# Substitutions in a nanobody against a Bacillus DUF2441 protein

The target was a DUF2441 domain-containing protein from Bacillus, possibly a single domain of it. Its site combined a helical surface with neighbouring loops and a short stretch of strand.

Target sequence: MDKIYHIRNTAIHNEMKQGEIIQCGQELNPFMAPYYKDDMYFSSNQAHLIRLLGYYWHFARETAFEEVRKESFPSLPSRHKCLFATSEEGLRYWIEEFNHPKYQVAEIQVAGEVFKGDASFVNGQGLSLNTVKQKAERYWNGESLDNSKIEYLIDGEVQIVKILNEKDIKQLLKLN

Starting nanobody: EVQLVESGGGLVQAGGSLRLSCVASGIPFNIYGMAWYRQPPGNERDWVATIYGSETNYADSVKGRFTVSRDNAKNTLYLQMNSLEPEDTATYYCWDDFDKIWGQGTLVTVSS

Backbone model:
Amino acid sequence: MDKIYHIRNTAIHNEMKQGEIIQCGQELNPFMAPYYKDDMYFSSNQAHLIRLLGYYWHFARETAFEEVRKESFPSLPSRHKCLFATSEEGLRYWIEEFNHPKYQVAEIQVAGEVFKGDASFVNGQGLSLNTVKQKAERYWNGESLDNSKIEYLIDGEVQIVKILNEKDIKQLLKLN
Amino acid sequence: EVQLVESGGGLVQAGGSLRLSCVASGIPFNIYGMAWYRQPPGNERDWVATIYGSETNYADSVKGRFTVSRDNAKNTLYLQMNSLEPEDTATYYCWDDFDKIWGQGTLVTVSS
Repeated sequence: MDKIYHIRNTAIHNEMKQGEIIQCGQELNPFMAPYYKDDMYFSSNQAHLIRLLGYYWHFARETAFEEVRKESFPSLPSRHKCLFATSEEGLRYWIEEFNHPKYQVAEIQVAGEVFKGDASFVNGQGLSLNTVKQKAERYWNGESLDNSKIEYLIDGEVQIVKILNEKDIKQLLKLN
Repeated sequence: EVQLVESGGGLVQAGGSLRLSCVASGIPFNIYGMAWYRQPPGNERDWVATIYGSETNYADSVKGRFTVSRDNAKNTLYLQMNSLEPEDTATYYCWDDFDKIWGQGTLVTVSS
């Protein structure tokens, strides 16, 4: 079995511990929680406004993906409630994409539902709703375009098997 | 342009208290993923406390002594530090996870 990894933003969340058990799939995950719970402030500052536009575009996209899931793939894990993970091949892309100033990588084991998605279908900005829903259909059908962008959506019980140290991460990313 | 400004640092005797503030300059900031870090002299930045939505979390070394809070009307994040110890001596930074920016820091020195 190929190993799967979870990346946690420890710049704002507590560190993981080896042997820790995480239950996921029933409550909003930290990725989606802000969209439901927090009002955002607006300003005329251009850089802030551009980031805010990206924030709400991501929310609209995630809403469209969930609508397609509910209508056509209801047994698959929800992106709103899952725990996200990736493969060894995907680690470099996701570490760079998240760009967290502090993070942990953990090898995990799962008892529950796992969906293998390709984030190539999730990417993009300024897309029409029809285009987004077409990409969502392909995503939920399990199409694969780029193995470096694999994400696992997990609904169930996750055990933290091993917390990777800096040397382990460098070896997996083939960095000096 | 957009920056976080910490204030309230200074010299305090062990057992004393300080309140740090972090204010966004130039824009209102969104207070759903912010944290306090500290960098002791000659060391790396260590996580201190986080506020994420309505939830707060603390490093074990500061639990019960430090409190993170916010005032949305003032766009200000606070760190109330009580029962200060010499080991708390550090430059304290705030981190805004939405804008991905650090503040410039405020120095806290705790004398014995």

All structures and outcomes here came from computation, not experiment. Numbering is sequential along each chain and follows no antibody scheme.

In the starting model, CDR1 lay against target Met40 and Tyr55, CDR2 covered the loop around target Ile12, and CDR3 reached target Asn9, Arg51 and Pro101. Each mutant was built on and compared with the template, meaning the best design so far.

## 1. I27S and Y52M

The thing to know about I27S with Y52M is that it left the predicted interaction about the same. In CDR1, Ile27 had only grazed target His48, whereas Ser27 hydrogen-bonded through its backbone to target His48 and Arg51. In CDR2, Tyr52 had rested against target Ile12, His13, Pro30 and Pro34 and bonded to the Pro30 backbone, while Met52 merely brushed them. Gain and loss may have cancelled, and the starting design remained the template.

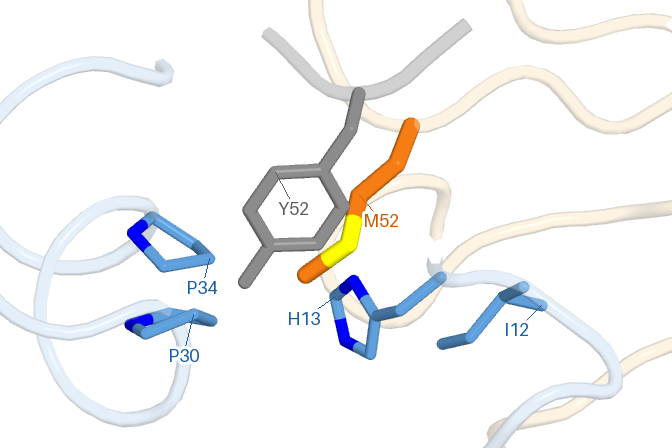
Y52M, with the old side chain in gray, the new one in orange, and target Ile12, His13, Pro30 and Pro34 in blue. These views use one predicted model apiece and draw its polar contacts as dashes; only those that persist from model to model count as bonds in the text.

## 2. Y32F and Y52I

In the presence of Y32F and Y52I, predicted binding was enhanced. Without its hydroxyl, the CDR1 ring at position 32 kept target Tyr55 and also reached target Tyr35. Ile52 retained only the packing against target Ile12. Elsewhere, binder Ile27 and Ile31 gained packing and binder Trp102 lost some. Less polar side chains may have suited these hydrophobic neighbours, though neither substitution was tested alone. Both entered the template.

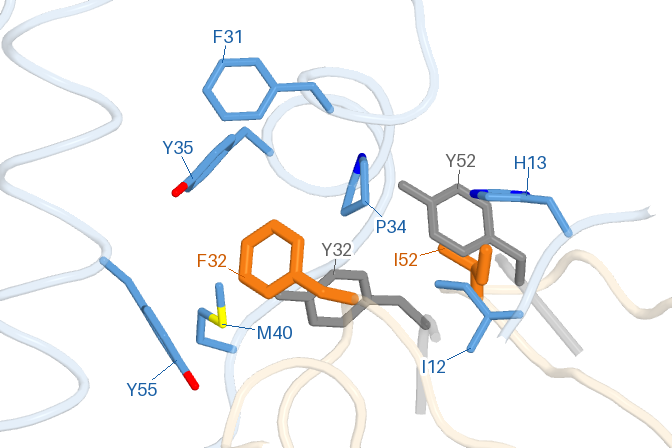
Y52I and Y32F among target residues including Ile12, Pro34, Tyr35 and Tyr55.

## 3. G33P and F98Y

G33P with F98Y was flagged for a predicted affinity gain. Gly33 in CDR1 had scarcely reached target Ile12, but the proline ring packed against it and may also have stiffened the loop. In CDR3, Phe98 had lain against target Tyr55 in the template, whereas Tyr98 lay against target Arg51. Binder Asn30 gained a hydrogen bond to target His48, although binder Ile31 and Ile52 lost packing. The credit belonged to the pair, and both were carried forward.

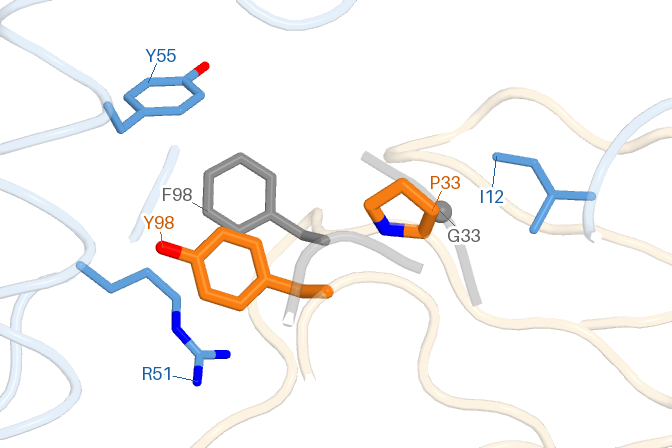
F98Y and G33P with target Ile12, Arg51 and Tyr55.

## 4. S54Y and A59Y

Together, S54Y and A59Y weakened the predicted interaction. Ser54 in CDR2 had hydrogen-bonded to target Asp38 through both backbone and side chain, an arrangement that suits a small hydroxyl residue beside a carboxylate. Tyr54 hardly met that aspartate, and Tyr59 lost the faint contact Ala59 had made with target Asn14. The missing bonds were a plausible cause, though not an isolated one. Neither substitution was kept.

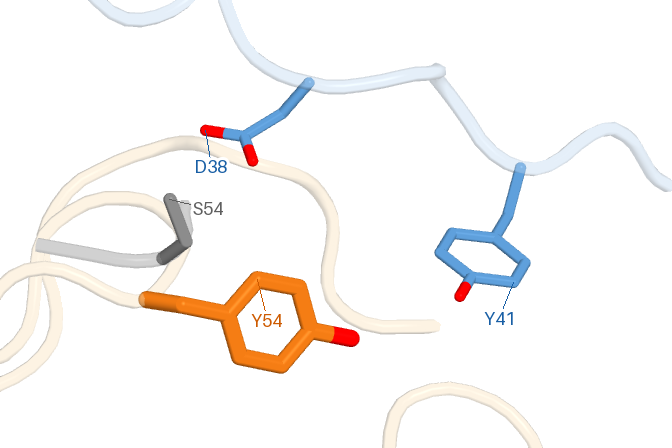
S54Y beside target Asp38 and Tyr41.

## 5. F32L and D99L

With F32L and D99L present, modelled binding was diminished. Binder Leu32 still met target Arg51 and Tyr55 but lost the ring's contact with target Met40. In CDR3, Leu99 could not replace the salt bridge from Asp99 to target Arg51. Binder Asp96 formed its own bridge to that arginine, but this apparently did not offset the losses, which included hydrogen bonds from binder Asn30. The template stood.

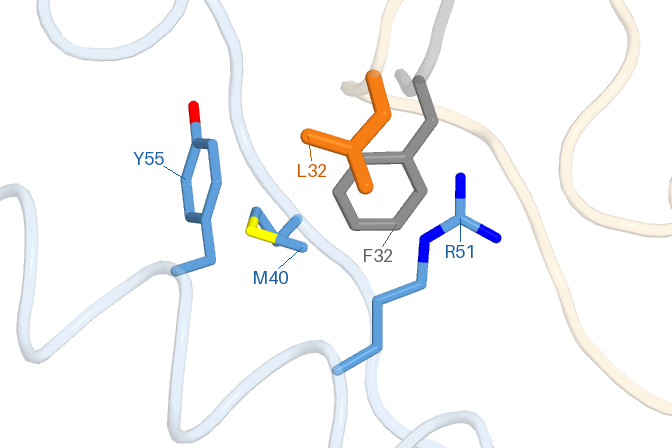
F32L with target Met40, Arg51 and Tyr55.

## 6. N57K

N57K was flagged for a large gain in predicted affinity. Asn57 in CDR2 had only skimmed target His13 in the template. The longer lysine packed along target Ile12 and hydrogen-bonded to the backbone of target Thr10 and His13, a natural role for an amine on a flexible hydrocarbon stem.

The whole pose also shifted. Binder Val2 gained target Arg51 and binder Pro28 gained target Met40 and Arg51, while binder Gly26 and Ile27 gave up contacts. The gain belonged to this one substitution, though some of it may have come through the new pose. N57K joined the template.

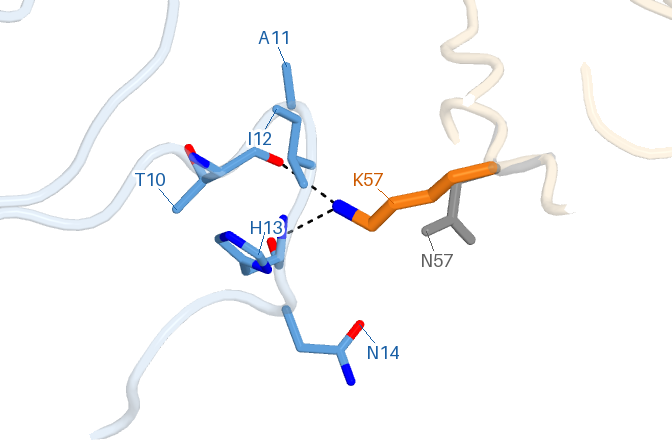
N57K, with the old binder laid onto the new pose, beside target Thr10, Ala11, Ile12, His13 and Asn14.

## 7. I31V

The point about I31V is that it left the computed interaction essentially alone. Valine at this CDR1 position touched target Asp38, Met40 and Tyr55 just as isoleucine had, so the extra carbon seemed dispensable. The template kept Ile31.

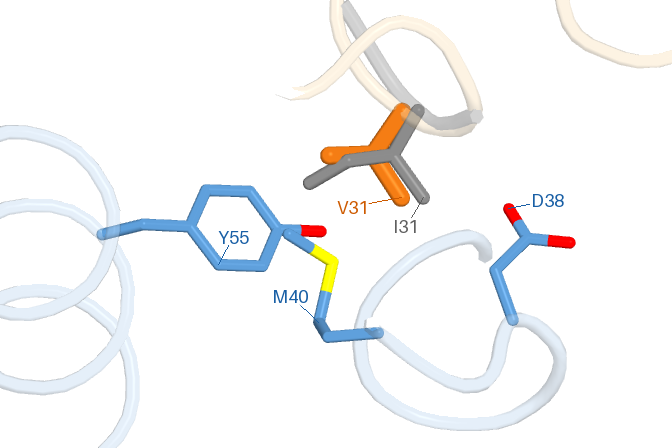
I31V against target Asp38, Met40 and Tyr55.

## 8. P28I and I31P

In the presence of P28I and I31P, predicted binding appeared unaffected. Pro28 in CDR1 had nestled among target Met40, His48, Arg51 and Leu52, whereas Ile28 met target Tyr41 and His48. Binder Pro31 kept target Asp38 and Met40 but lost Tyr55. New contacts from binder Asp96 and Tyr98 to target Arg51 may have compensated. Neither substitution was adopted.

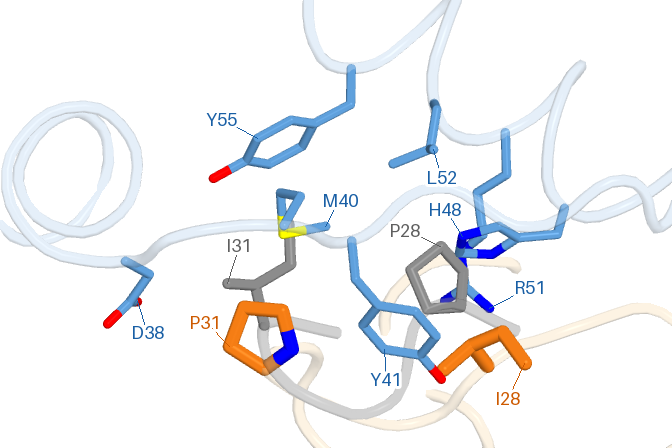
P28I and I31P among target residues including Met40, Tyr41, His48 and Tyr55.

## 9. N30D and K57R

N30D with K57R registered as roughly neutral for predicted affinity. Asn30 in CDR1 had bonded to the backbone of target Asp39 and leaned on target Met40 and Tyr41. Asp30 held no lasting contact, perhaps because its charge was unwelcome near the target's aspartates. Binder Arg57 kept the lysine's contacts and added hydrogen bonds to target Asn14 and the target Ala11 backbone. One effect may have masked the other, and the template was unchanged.

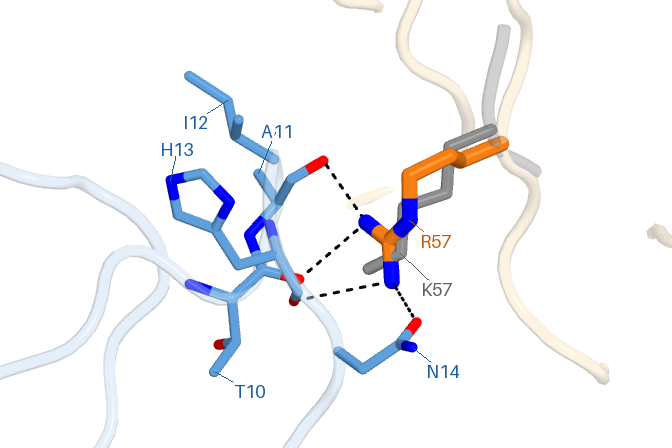
K57R along the target loop from Thr10 to Asn14.

## 10. G26N and I52A

G26N and I52A together left the modelled interaction much as it was. Asn26 in CDR1 made a backbone hydrogen bond to target Asn45, which glycine had only brushed, and the neighbouring CDR1 contacts rearranged. Binder Ala52 lost the isoleucine's packing against target Ile12. Either that packing mattered little or the CDR1 changes made up for it. The pair was not retained.

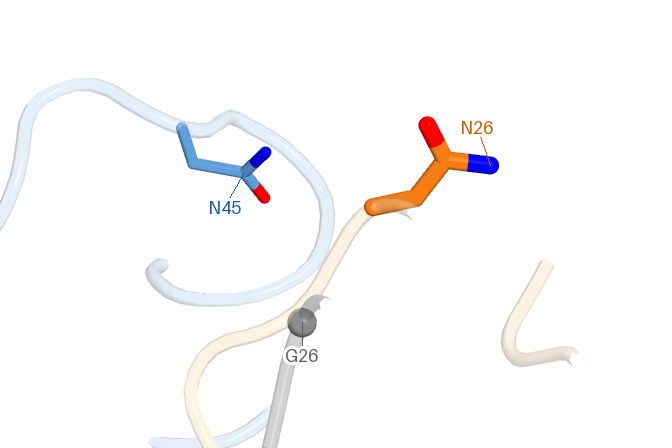
G26N near target Asn45, with the old binder laid onto the new pose.

## 11. D99E and K100V

With D99E and K100V in CDR3, predicted binding was greatly diminished. Glu99 preserved both the packing and the salt bridge with target Arg51. Binder Lys100 had hydrogen-bonded to target His100 and the backbone of target Phe98, whereas valine, with no side-chain donor, simply rested on target Asn99. Losing those bonds seemed the likelier cause, although a cost from the longer glutamate could not be excluded. Both were discarded.

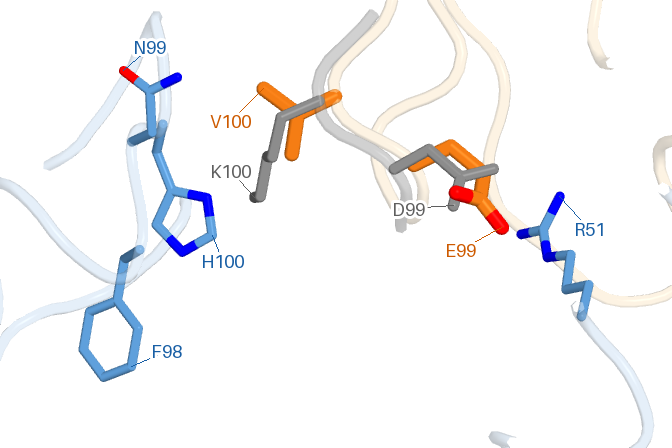
K100V and D99E with target Arg51, Phe98, Asn99 and His100.

## 12. Y98W

Y98W came up as making little difference to expected affinity. In this template, binder Tyr98 lay against target Tyr55 and hydrogen-bonded to target His58. Tryptophan packed against both, so its broader ring may have repaid the lost bond. Tyr98 stayed.

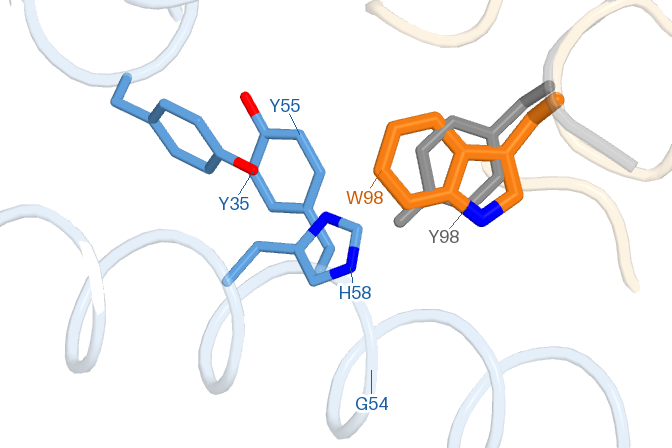
Y98W with target Tyr35, Gly54, Tyr55 and His58.

## 13. F29S

The thing to note about F29S is that it hardly altered the predicted interaction. Phe29 in CDR1 had bonded to target Tyr41 through its backbone, and Ser29 made no persistent contact. Meanwhile, binder Ile27 and Asp96 engaged target Arg51, possibly balancing the loss. The ring seemed unimportant to the interface, but the template kept it.

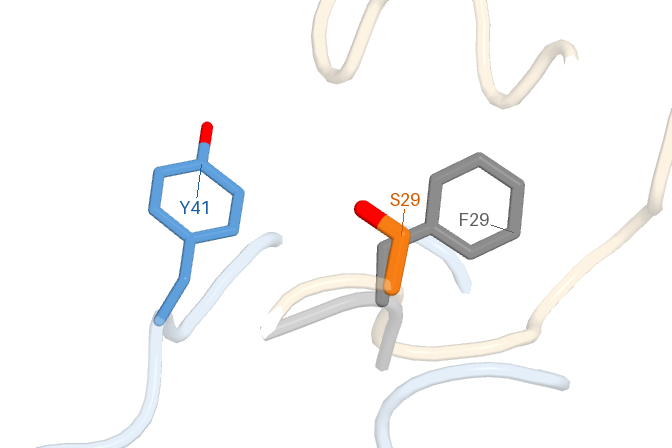
F29S beside target Tyr41.

## 14. F29V and Y98I

In the presence of F29V and Y98I, computed binding fell sharply. Binder Val29 lost the backbone bond to target Tyr41, as serine had. Binder Ile98 gave up target Tyr55 and His58 and only grazed target Arg51. Since Ser29 and Trp98 had each been tolerated, removal of the aromatic ring at position 98 was the stronger suspect, though Val29 was never tested alone. Neither was carried forward.

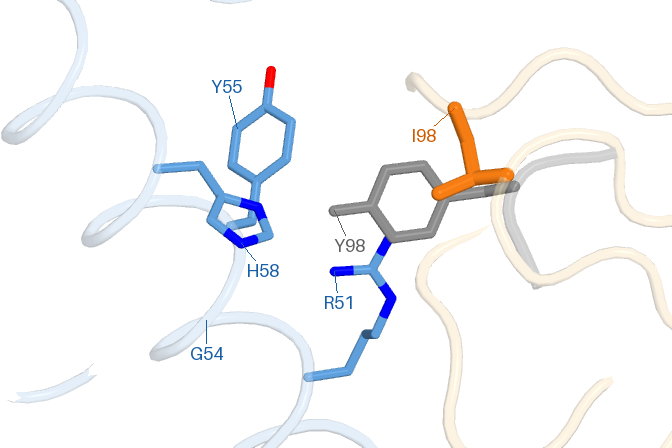
Y98I with target Arg51, Gly54, Tyr55 and His58.

## 15. I31P

I31P alone was flagged as about neutral for predicted affinity. Binder Pro31 kept target Met40 but lost the isoleucine's contacts with target Asp38 and Tyr55. Binder Asp96 and Tyr98 took up contacts with target Arg51 as binder Val2 let go, which may have evened things out. The template was retained.

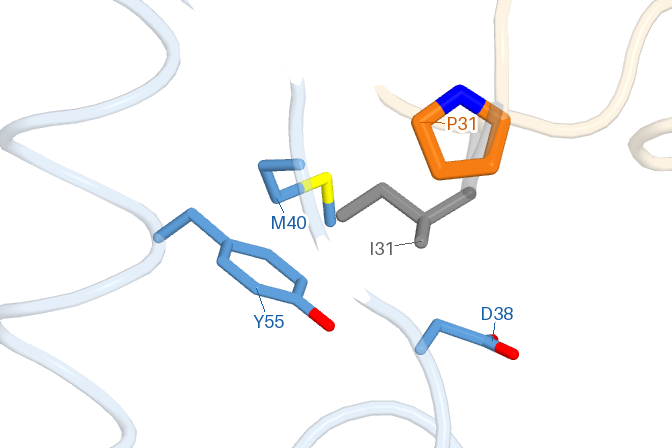
I31P with target Asp38, Met40 and Tyr55.

## The final design and what the target favored

The best design was mutant 6, carrying Y32F, G33P, Y52I, N57K and F98Y. Its predicted binding was far better than that of the starting nanobody, and its interface was modelled with confidence.

Final sequence: EVQLVESGGGLVQAGGSLRLSCVASGIPFNIFPMAWYRQPPGNERDWVATIIGSETKYADSVKGRFTVSRDNAKNTLYLQMNSLEPEDTATYYCWDDYDKIWGQGTLVTVSS

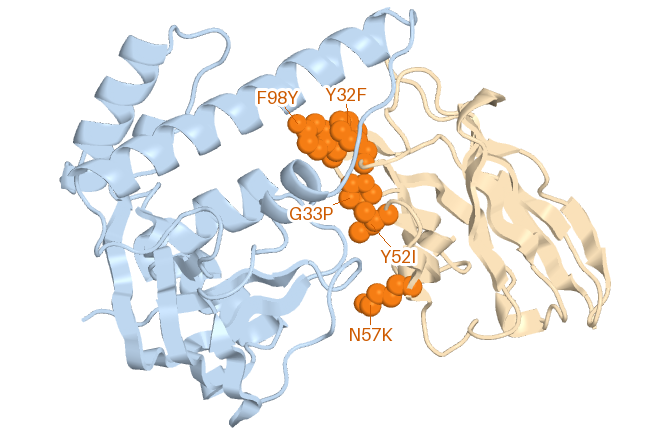
The whole final complex, with the target in pale blue, the binder in pale orange and side chains that differ from the start as orange spheres.

The predictions most clearly favored a long, positively charged hydrogen-bond donor at binder position 57, reaching the backbone of the target loop around Ile12. Lysine gave a large gain alone, and arginine was tolerated in a pair. In CDR1, they favored Phe32 by target Arg51 and Pro33 against target Ile12, each introduced with a partner. In CDR3, they favored an aromatic ring at 98 beside target Tyr55 and His58, aspartate at 99 paired with target Arg51, and lysine at 100 bonding around target His100.

Binder Pro28, Asn30 and Ile31 covered the region around target Met40, but these positions accepted the changes tried, as did 29 and 52. The changes to avoid, all inferred from paired substitutions, were aliphatic replacements at binder positions 32, 98, 99 and 100, and bulky tyrosines in place of binder Ser54 and Ala59.